# Reworking an antibody Fv against bL21

The target is large ribosomal subunit protein bL21 from Planctomycetota, possibly a single domain of it.

Target sequence: MYAIVRLGNHQFRAEKGETFAVDSLPNTKPGGTLEVTDVLFTANGADVKVGTPTVKGAKVVLEIIRDQKGKKVRFTKFDRTDNYRRKLGHRQTQTLVRVKDIVV

Starting antibody, VH and VL: VH: EVQLQQPGPVLVKPGASVRMSCKASGYTFTDHNMNWVKQSHGKSLEWIGIIKPNMSLAKYNQKFKGKATLTVDTSSSTAYMELNSLTSEDSAVYYCTRNDEDGGLIQFGAYWGQGTSVTVSS VL: DVVLTQTPLSLPVNIGDQASISCKSTKSLLDSDGNNYLDWYLQKPGQSPQLLIYLASNRFSGVPDRFSGSGSGTDFTLKISRVEAEDLGVYYCFQSVDEPTFGSGTKLEIK

In silico complex, binder last:
């Protein structure tokens, strides 16, 4: 059984046990869960459901594995005032998750 | 300026569901996380959950898993919360509230809607 | 669940008095990043909560400097140096080191 979910600008094939990274939410802890309701498609053998745009009542439950650091914005030498402070504060945080369940 | 518009009071019957809205304006809706908070009459506040609108990714308070469902419609800059299987214990004011950041420091609940009063009555 | 205990539950004051509200946590709110994840909100009568202090001691934009937060770990204090009429309402502390929880509230009211 698998689902196609939309996360930001990307679509992912979610199948139980698969891992991937998502943008973090506050207060994530290993063993906790997150839910995705933007489910575009599900397949369970011959039982196929196509979203219009989403499959109503469907969700993907994700287990939190750990937080991890994302990509930092590099500084430029010639841009030292308010831009420097804004660039210093720009850091993406990600959470590594595992597909725990697909609910239809 | 940042505004979160919530509907006025609703009266619902036990066992029904209710879906309430939080229409955001004055900022880029997908850039900031939205929380939902419950306040029973004359009581403290309870955090229900948070949604990341750009990913429709939600985290729930364990108490509200299976009770509340958080969704967004990014085309209308609107967050939604649905409560199912309503009982008198669900009668409360429900707020949406947006986080902010300053210099990498989180400002939890920086902006609040005016709240929607839900009354569950037989 | 992290429990936040506020004292007093009711704090009668005269305008111009100094006020002090305590929040005690069952778990340390100091995270590995060096910040205490403890916030303070004011809910005025008939209004939504409004953020006053974030991360123990930082005043939110537009909050008067008569409000100050202090403390670390499990013990936190909100102080108002000179109470004004617009300060009346219920004060809540809030933690987000774990699953977010609110304190029971402290009602600041005229004596």
């Amino acid at each position: 059984m698998y689902a196609i979910v939309r996360l930001g600008n990307h679509q992912f094939r979610a199948e139980k046990g698969e891992t991937f990274a998502v943008d973090s939410l506050p207060n994530t802890k290993p063993g906790g869960t997150l839910e995705v309701t933007d489910v575009l498609f599900t397949a369970n053998g011959a039982d196929v459901k196509v979203g219009t745009p989403t499959v109503k009542g469907a969700k993907v439950v994700l287990e939190i594995i750990r937080d991890q650091k994302g990509k930092k914005v590099r500084f430029t030498k010639f841009d030292r005032t308010d831009n420097y402070r804004r660039k210093l504060g720009h850091r993406q945080t990600q959470t590594l998750v595992r597909v725990k369940d697909i609910v239809v | 300026e940042v505004q979160l518009q919530q509907p006025g009071p609703v009266l619902v019957k036990p066992g029904a569901s209710v879906r309430m809205s939080c229409k955001a304006s004055g900022y880029t809706f997908t850039d900031h996380n939205m929380n939902w908070v419950k306040q029973s009459h004359g009581k403290s506040l309870e955090w229900i959950g948070i949604i990341k609108p750009n990913m429709s990714l939600a985290k729930y308070n364990q108490k509200f898993k299976g009770k509340a469902t958080l969704t967004v419609d990014t085309s209308s800059s609107t967050a939604y919360m649905e409560l199912n299987s309503l009982t008198s214990e669900d009668s409360a004011v429900y707020y949406c509230t947006r986080n902010d950041e300053d210099g990498g420091l989180i400002q939890f609940g920086a902006y609040w809607g005016q709240g929607t009063s839900v009354t569950v009555s037989s | 669940d992290v429990v936040l205990t506020q004292t007093p539950l009711s704090l009668p004051v005269n305008i111009g008095d100094q006020a002090s509200i305590s929040c005690k946590s069952t778990k340390s709110l100091l995270d590995s990043d060096g910040n205490n994840y403890l916030d303070w909100y004011l809910q005025k009568p008939g209004q939504s909560p409004q953020l006053l202090i974030y991360l123990a001691s930082n005043r939110f934009s537009g909050v008067p400097d008569r409000f100050s937060g202090s403390g670390s770990g499990t013990d936190f204090t909100l102080k108002i140096s000179r109470v004004e009429a617009e300060d009346l309402g219920v004060y809540y502390c809030f933690q987000s080191v774990d699953e977010p929880t609110f304190g029971s509230g402290t009602k600041l009211e005229i004596k």

Every structure and every binding effect described here is computed; nothing has been measured.

## VH N54→S / F108→W

Scored together, N54→S/F108→W comes out as a predicted gain, and both changes enter the working design. Residues are numbered sequentially along each chain. Position 54 sits in CDR-H2, where N54 makes a backbone-to-backbone hydrogen bond with target G8, and S54 keeps it. Position 108 is in CDR-H3, and neither F108 nor W108 holds a steady contact with the target. The contacts therefore don't explain the gain, and the pair can't be split on this evidence.

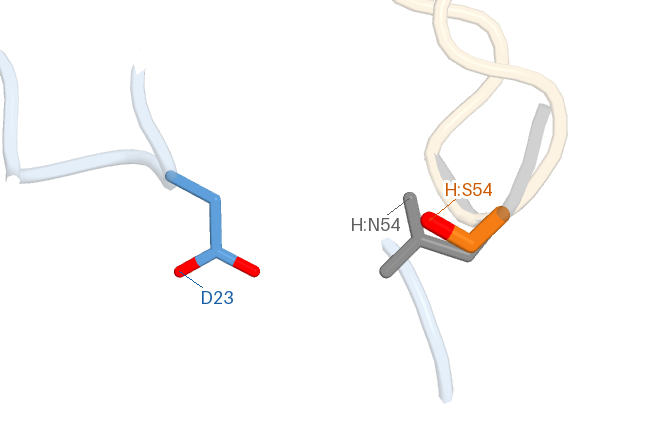
Close-up of VH N54→S near target D23, with the old side chain in gray, the new one in orange and the target in blue. Throughout, dashed lines are the polar contacts of just the one model drawn; the description keeps to bonds found in a majority of the models.

## VH I50→T / VL S96→N

Here is the call for I50→T/S96→N: predicted binding is down, so the working design stays as it was. In CDR-H2, I50 packs against target L25 and P26, while T50 keeps only a glancing contact with L25. In CDR-L3, the backbone of residue 96 hydrogen-bonds to target N27 before and after. Elsewhere, VH K52 loses its hydrogen bond to the backbone of S24, though VL D98 now packs against K29. A likely reason is that the smaller, more polar threonine gives up greasy contact, but the two changes were made together and the blame can't be assigned for certain.

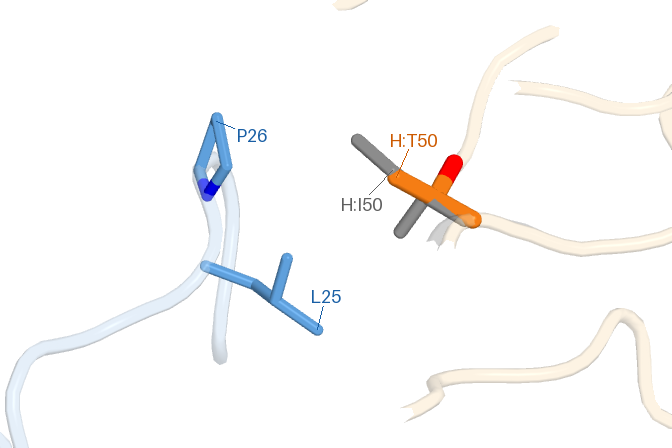
Close-up of VH I50→T with target residues L25 and P26.

## VH G103→D

With G103→D, the association of this binder with the target is predicted to improve, and D103 joins the working design. The position lies in CDR-H3 and has no steady target contact with either residue, so the contacts leave the gain unexplained. The new aspartate does bring a negative charge into the general neighborhood of target R86. A weak long-range attraction is possible, but that is only a guess.

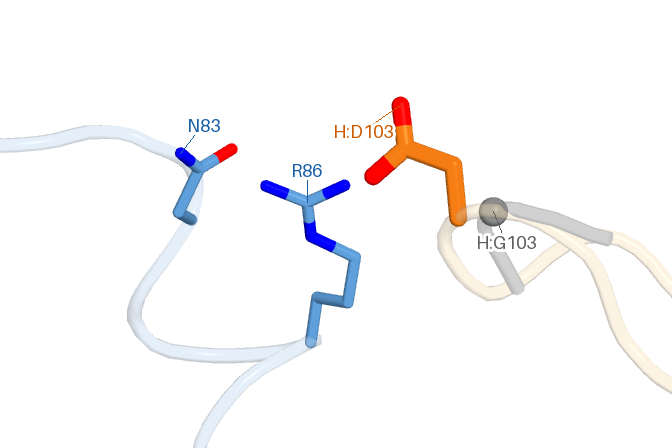
Close-up of VH G103→D with target residues N83 and R86.

## VH S54→N

Scored alone, S54→N is a predicted loss, and S54 stays. This change puts the starting residue back into CDR-H2, now alongside W108 and D103. The backbone hydrogen bond with target G8 survives, so the listed contacts don't account for the drop. What the candidate does offer is a clean comparison: in this background, the smaller serine is predicted to serve better than asparagine.

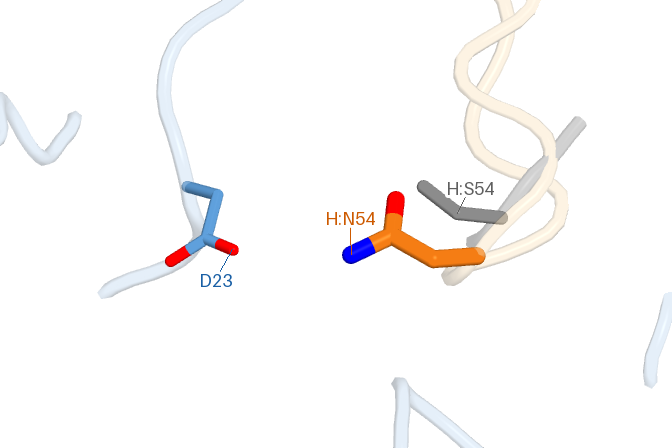
Close-up of VH S54→N near target D23.

## VH A58→F

Here is the call for A58→F: predicted binding is down, and by a large margin. The working design keeps A58. This CDR-H2 alanine pairs backbone to backbone with target E35, placing the chain right beside a target strand. With F58, the model no longer settles on a trustworthy arrangement, so the fate of that bond is unclear. The simplest inference is size: a bulky aromatic ring replaces a very small side chain where the two chains run close.

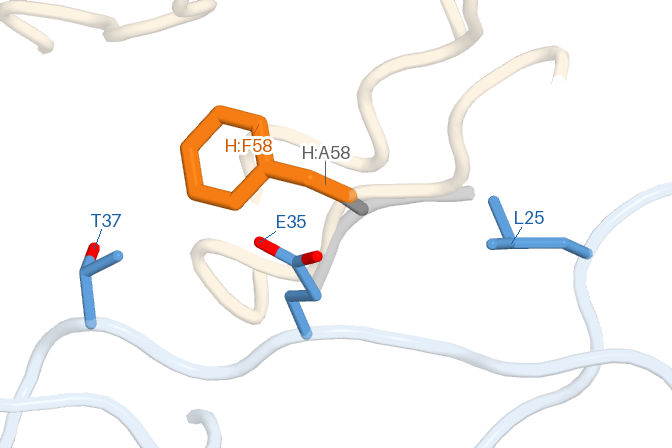
Close-up of VH A58→F with target residues L25, E35 and T37.

## VH L57→R / D103→T

With L57→R/D103→T, the association is predicted to deteriorate sharply, and neither change is kept. L57, in CDR-H2, packs against a greasy patch of the target formed by V22, L25 and L34. D103, in CDR-H3, has no steady contact to lose. The modelled complex is not reliable enough to trace new contacts. Placing a charged arginine against that oily patch is a plausible cause, but the candidate also removes D103, so the two effects remain mixed.

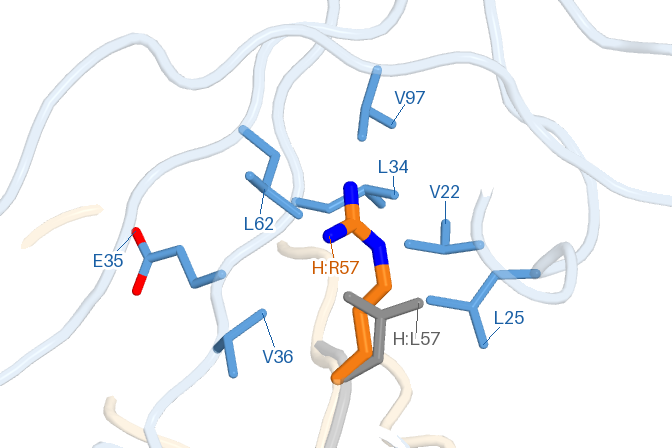
Close-up of VH L57→R, laid onto the earlier design's pose, with target residues V22, L25, L34, E35, V36, L62 and V97.

## VH L57→Y

Scored on its own, L57→Y is another large predicted loss, and L57 remains. The leucine's contacts with V22, L25 and L34 are again the ones at stake, and again the model gives no dependable placement for the replacement. Tyrosine can pack against greasy residues, but it is larger than leucine and carries a polar hydroxyl. Either feature could suit this patch poorly.

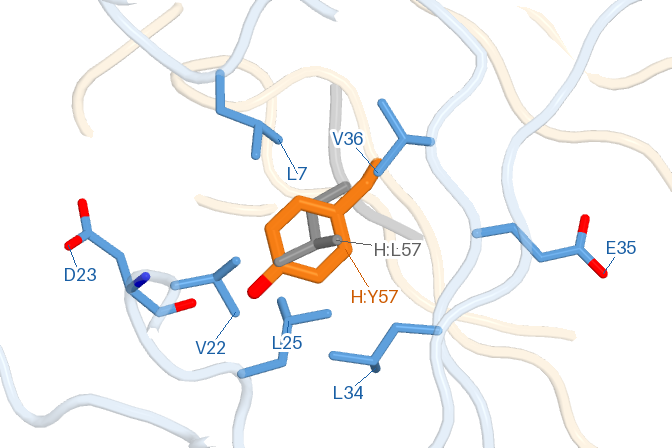
Close-up of VH L57→Y, laid onto the earlier design's pose, with target residues L7, V22, D23, L25, L34, E35 and V36.

## VH K52→F

Here is the call for K52→F: predicted binding is far down, and the working design retains K52. This CDR-H2 lysine does two jobs. It packs against target D23 and L25, and its side chain hydrogen-bonds to the backbone of S24. Phenylalanine can offer greasy contact but neither the positive charge nor the hydrogen bond. Losing both beside an acidic aspartate probably explains the fall, although the new pose is too uncertain to confirm it.

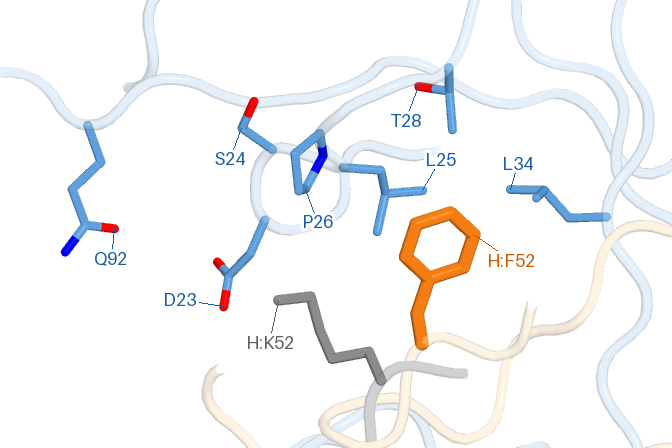
Close-up of VH K52→F with target residues D23, S24, L25, P26, T28, L34 and Q92.

## VH S56→F

With S56→F, the association is predicted to deteriorate badly, so S56 stays in place. Both the serine and the phenylalanine pack against target D38, which means the listed contact survives while the prediction collapses. The contact alone can't explain that. A reasonable inference is that a large, greasy ring makes a poor partner for a charged aspartate, where a small polar serine sits comfortably.

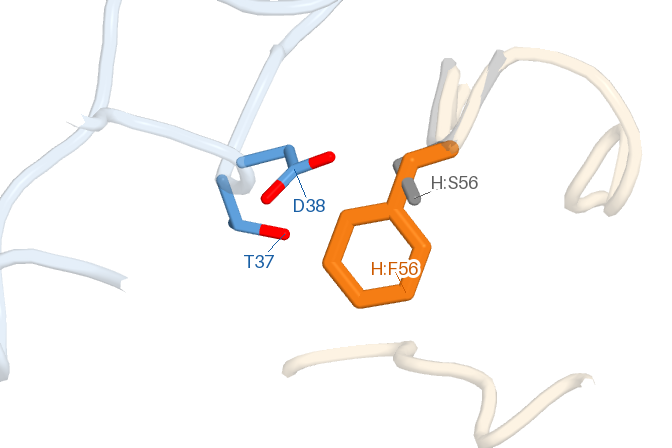
Close-up of VH S56→F with target residues T37 and D38.

## VH D102→L / L105→K

Scored as a pair, D102→L/L105→K is predicted to be neutral, and the working design is left unchanged. Both positions are in CDR-H3, and none of the four side chains involved has a steady target contact. A flat result fits that picture. It doesn't show that each change is harmless alone, since two small opposing effects could cancel.

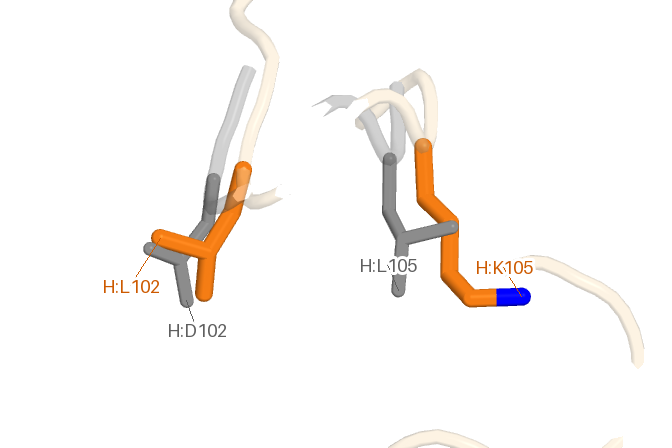
Close-up of VH D102→L/L105→K, where no target residue is close enough to be drawn.

## VL P100→R

Here is the call for P100→R: predicted binding is down by a wide margin, and P100 is retained. This CDR-L3 proline makes only marginal contact with target N27, so little direct contact is available to lose. The arginine variant has no well-defined pose. One possible reason is charge, because the change adds a positive side chain to a loop that works close to the target's own positive K29.

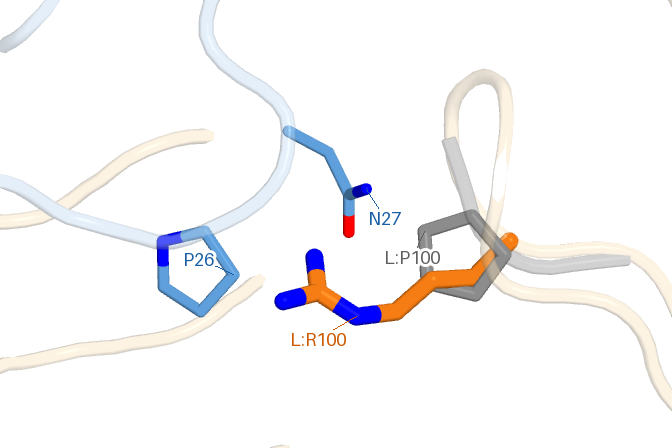
Close-up of VL P100→R, laid onto the earlier design's pose, with target residues P26 and N27.

## VH K52→Y / A58→V

With K52→Y/A58→V, the association is predicted to weaken greatly, and both original residues stay. K52 contributes its contacts with D23 and L25 and its hydrogen bond to the S24 backbone; A58 contributes the backbone pairing with E35. The model can't place either replacement with confidence. Tyrosine lacks lysine's positive charge, and valine is bulkier than alanine, so either change could be responsible. This candidate can't tell them apart.

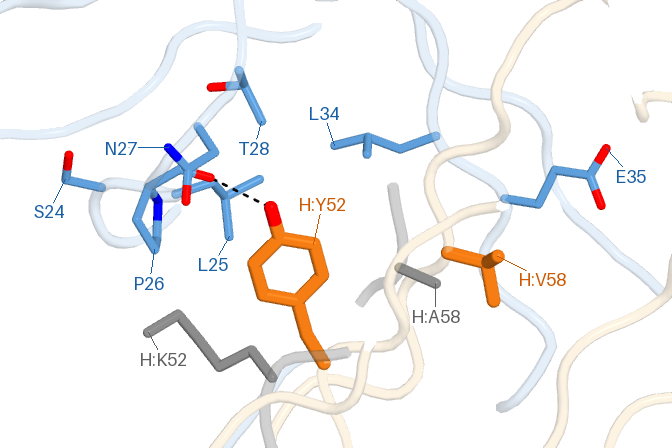
Close-up of VH K52→Y/A58→V with target residues S24, L25, P26, N27, T28, L34 and E35.

## VL E99→Y

Scored singly, E99→Y is a large predicted loss, and E99 is kept. The glutamate, in CDR-L3, only grazes target N27, so direct contact says little about its value. Its negative charge may matter more, since positive K29 lies nearby on the target and tyrosine has no charge to offer it. The variant's own pose is too unsure to test the idea.

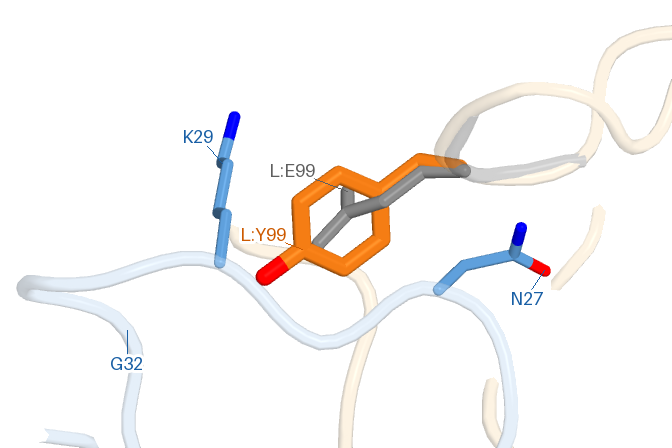
Close-up of VL E99→Y, laid onto the earlier design's pose, with target residues N27, K29 and G32.

## VH K52→Q

Here is the call for K52→Q: predicted binding is far down, and K52 holds its place once more. This is an instructive swap because glutamine keeps much of the lysine's work. Its side chain hydrogen-bonds to the backbones of D23 and S24, and it still packs against L25. What it lacks is the positive charge next to acidic D23, which is the likeliest reason for the loss. VH T71 also loses its packing against target T37, which may add to it.

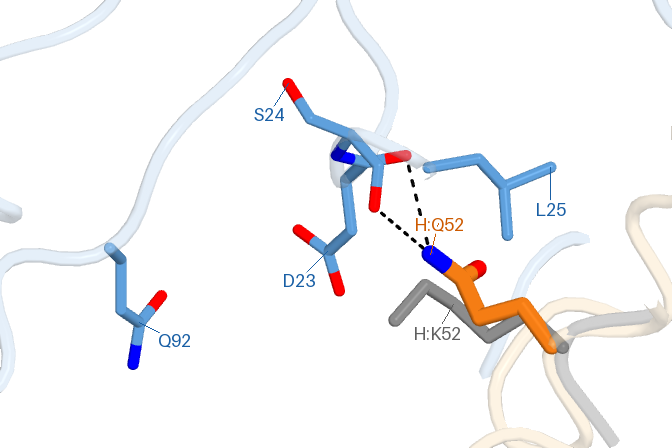
Close-up of VH K52→Q with target residues D23, S24, L25 and Q92.

## VH L57→V

With L57→V, the association is again predicted to deteriorate strongly, and the leucine stays. Valine is just as greasy but smaller, so it probably fills the space against V22, L25 and L34 less well. The pose is not firm enough to show this directly. Still, the result suggests that greasy character alone is not sufficient at this position.

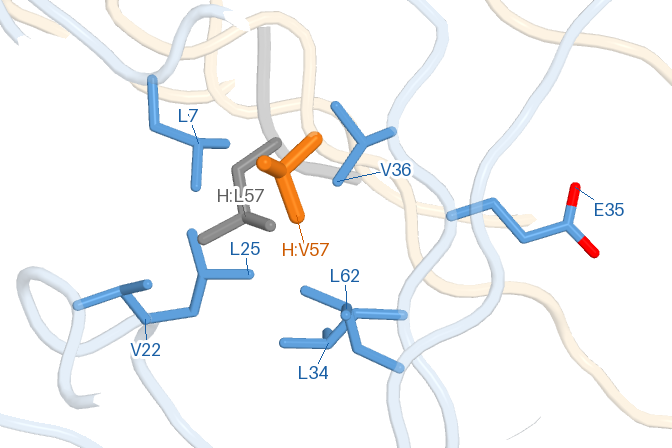
Close-up of VH L57→V with target residues L7, V22, L25, L34, E35, V36 and L62.

## VL E99→I

Scored in turn, E99→I is a large predicted loss, and the working design keeps its glutamate. Isoleucine, like tyrosine before it, removes the negative charge near target K29, and again no reliable pose emerges. Two quite different uncharged side chains both failing is consistent with the charge being what counts, though the slight contact with N27 can't prove it.

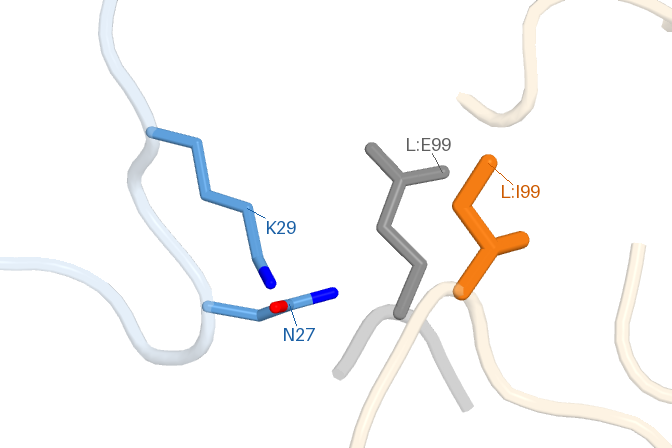
Close-up of VL E99→I with target residues N27 and K29.

## VL Y37→K

Here is the call for Y37→K: predicted binding is up, and K37 enters the working design. The position is in CDR-L1, and neither residue touches the target steadily. The differences appear elsewhere: VH I106 and W108 now pack against target P26, and the backbone of VL V97 hydrogen-bonds to K29 instead of N27. The added CDR-H3 packing may account for the gain, but how a distant lysine would bring it about is not clear from the contacts.

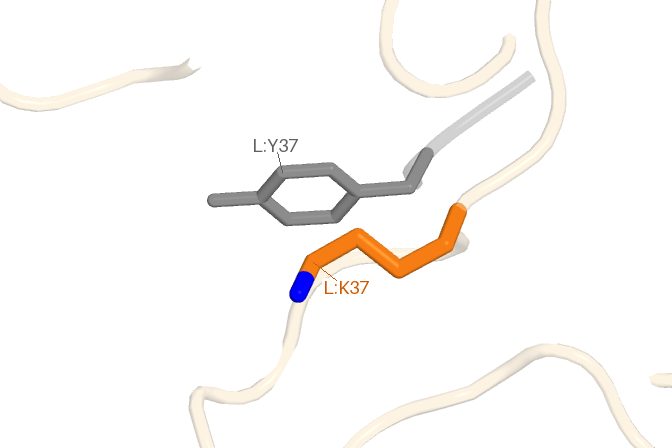
Close-up of VL Y37→K, where no target residue is close enough to be drawn.

## The final design

The best design overall carries N54→S, G103→D and F108→W in VH and Y37→K in VL. It is predicted to bind far better than the starting antibody, with a confidently modelled interface.

Final antibody, VH and VL: VH: EVQLQQPGPVLVKPGASVRMSCKASGYTFTDHNMNWVKQSHGKSLEWIGIIKPSMSLAKYNQKFKGKATLTVDTSSSTAYMELNSLTSEDSAVYYCTRNDEDDGLIQWGAYWGQGTSVTVSS VL: DVVLTQTPLSLPVNIGDQASISCKSTKSLLDSDGNNKLDWYLQKPGQSPQLLIYLASNRFSGVPDRFSGSGSGTDFTLKISRVEAEDLGVYYCFQSVDEPTFGSGTKLEIK

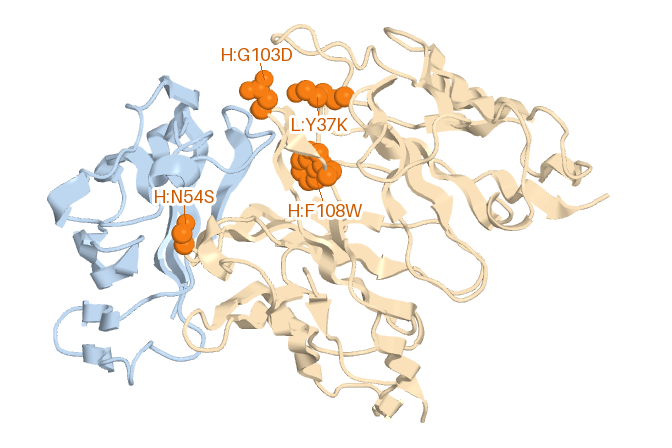
The whole final complex, with the target in pale blue, the binder in pale orange and the side chains that differ from the start as orange spheres.

## What this target wants from a binder

The predictions favor a binder that leads with CDR-H2. At its center, VH 57 needs a leucine to fill the greasy patch of V22, L25 and L34: valine and tyrosine each fail there alone, and arginine fails alongside a second change. Next to it, VH 52 calls for lysine. Even glutamine, which keeps the hydrogen bonding, falls far short, pointing to the positive charge beside D23.

Small residues suit the edges of this loop. Serine is favored over asparagine at VH 54 and over phenylalanine at VH 56, beside D38. Alanine is favored at VH 58, where phenylalanine fails alone and valine fails in company with a change at 52. A greasy isoleucine at VH 50 looks right for L25 and P26, though its only test was a paired one.

In CDR-L3, the predictions favor keeping E99 and P100, and avoiding added positive charge near K29. CDR-H3 offers more freedom: D103 helps for reasons the contacts don't show, and W108 ends up packing against P26, although its own share of the gain was never isolated. K37 in VL also helps, without touching the target. The main things to avoid are bulk where the CDR-H2 backbone meets the target strand, charge against the greasy patch, and the loss of a charge that faces its opposite.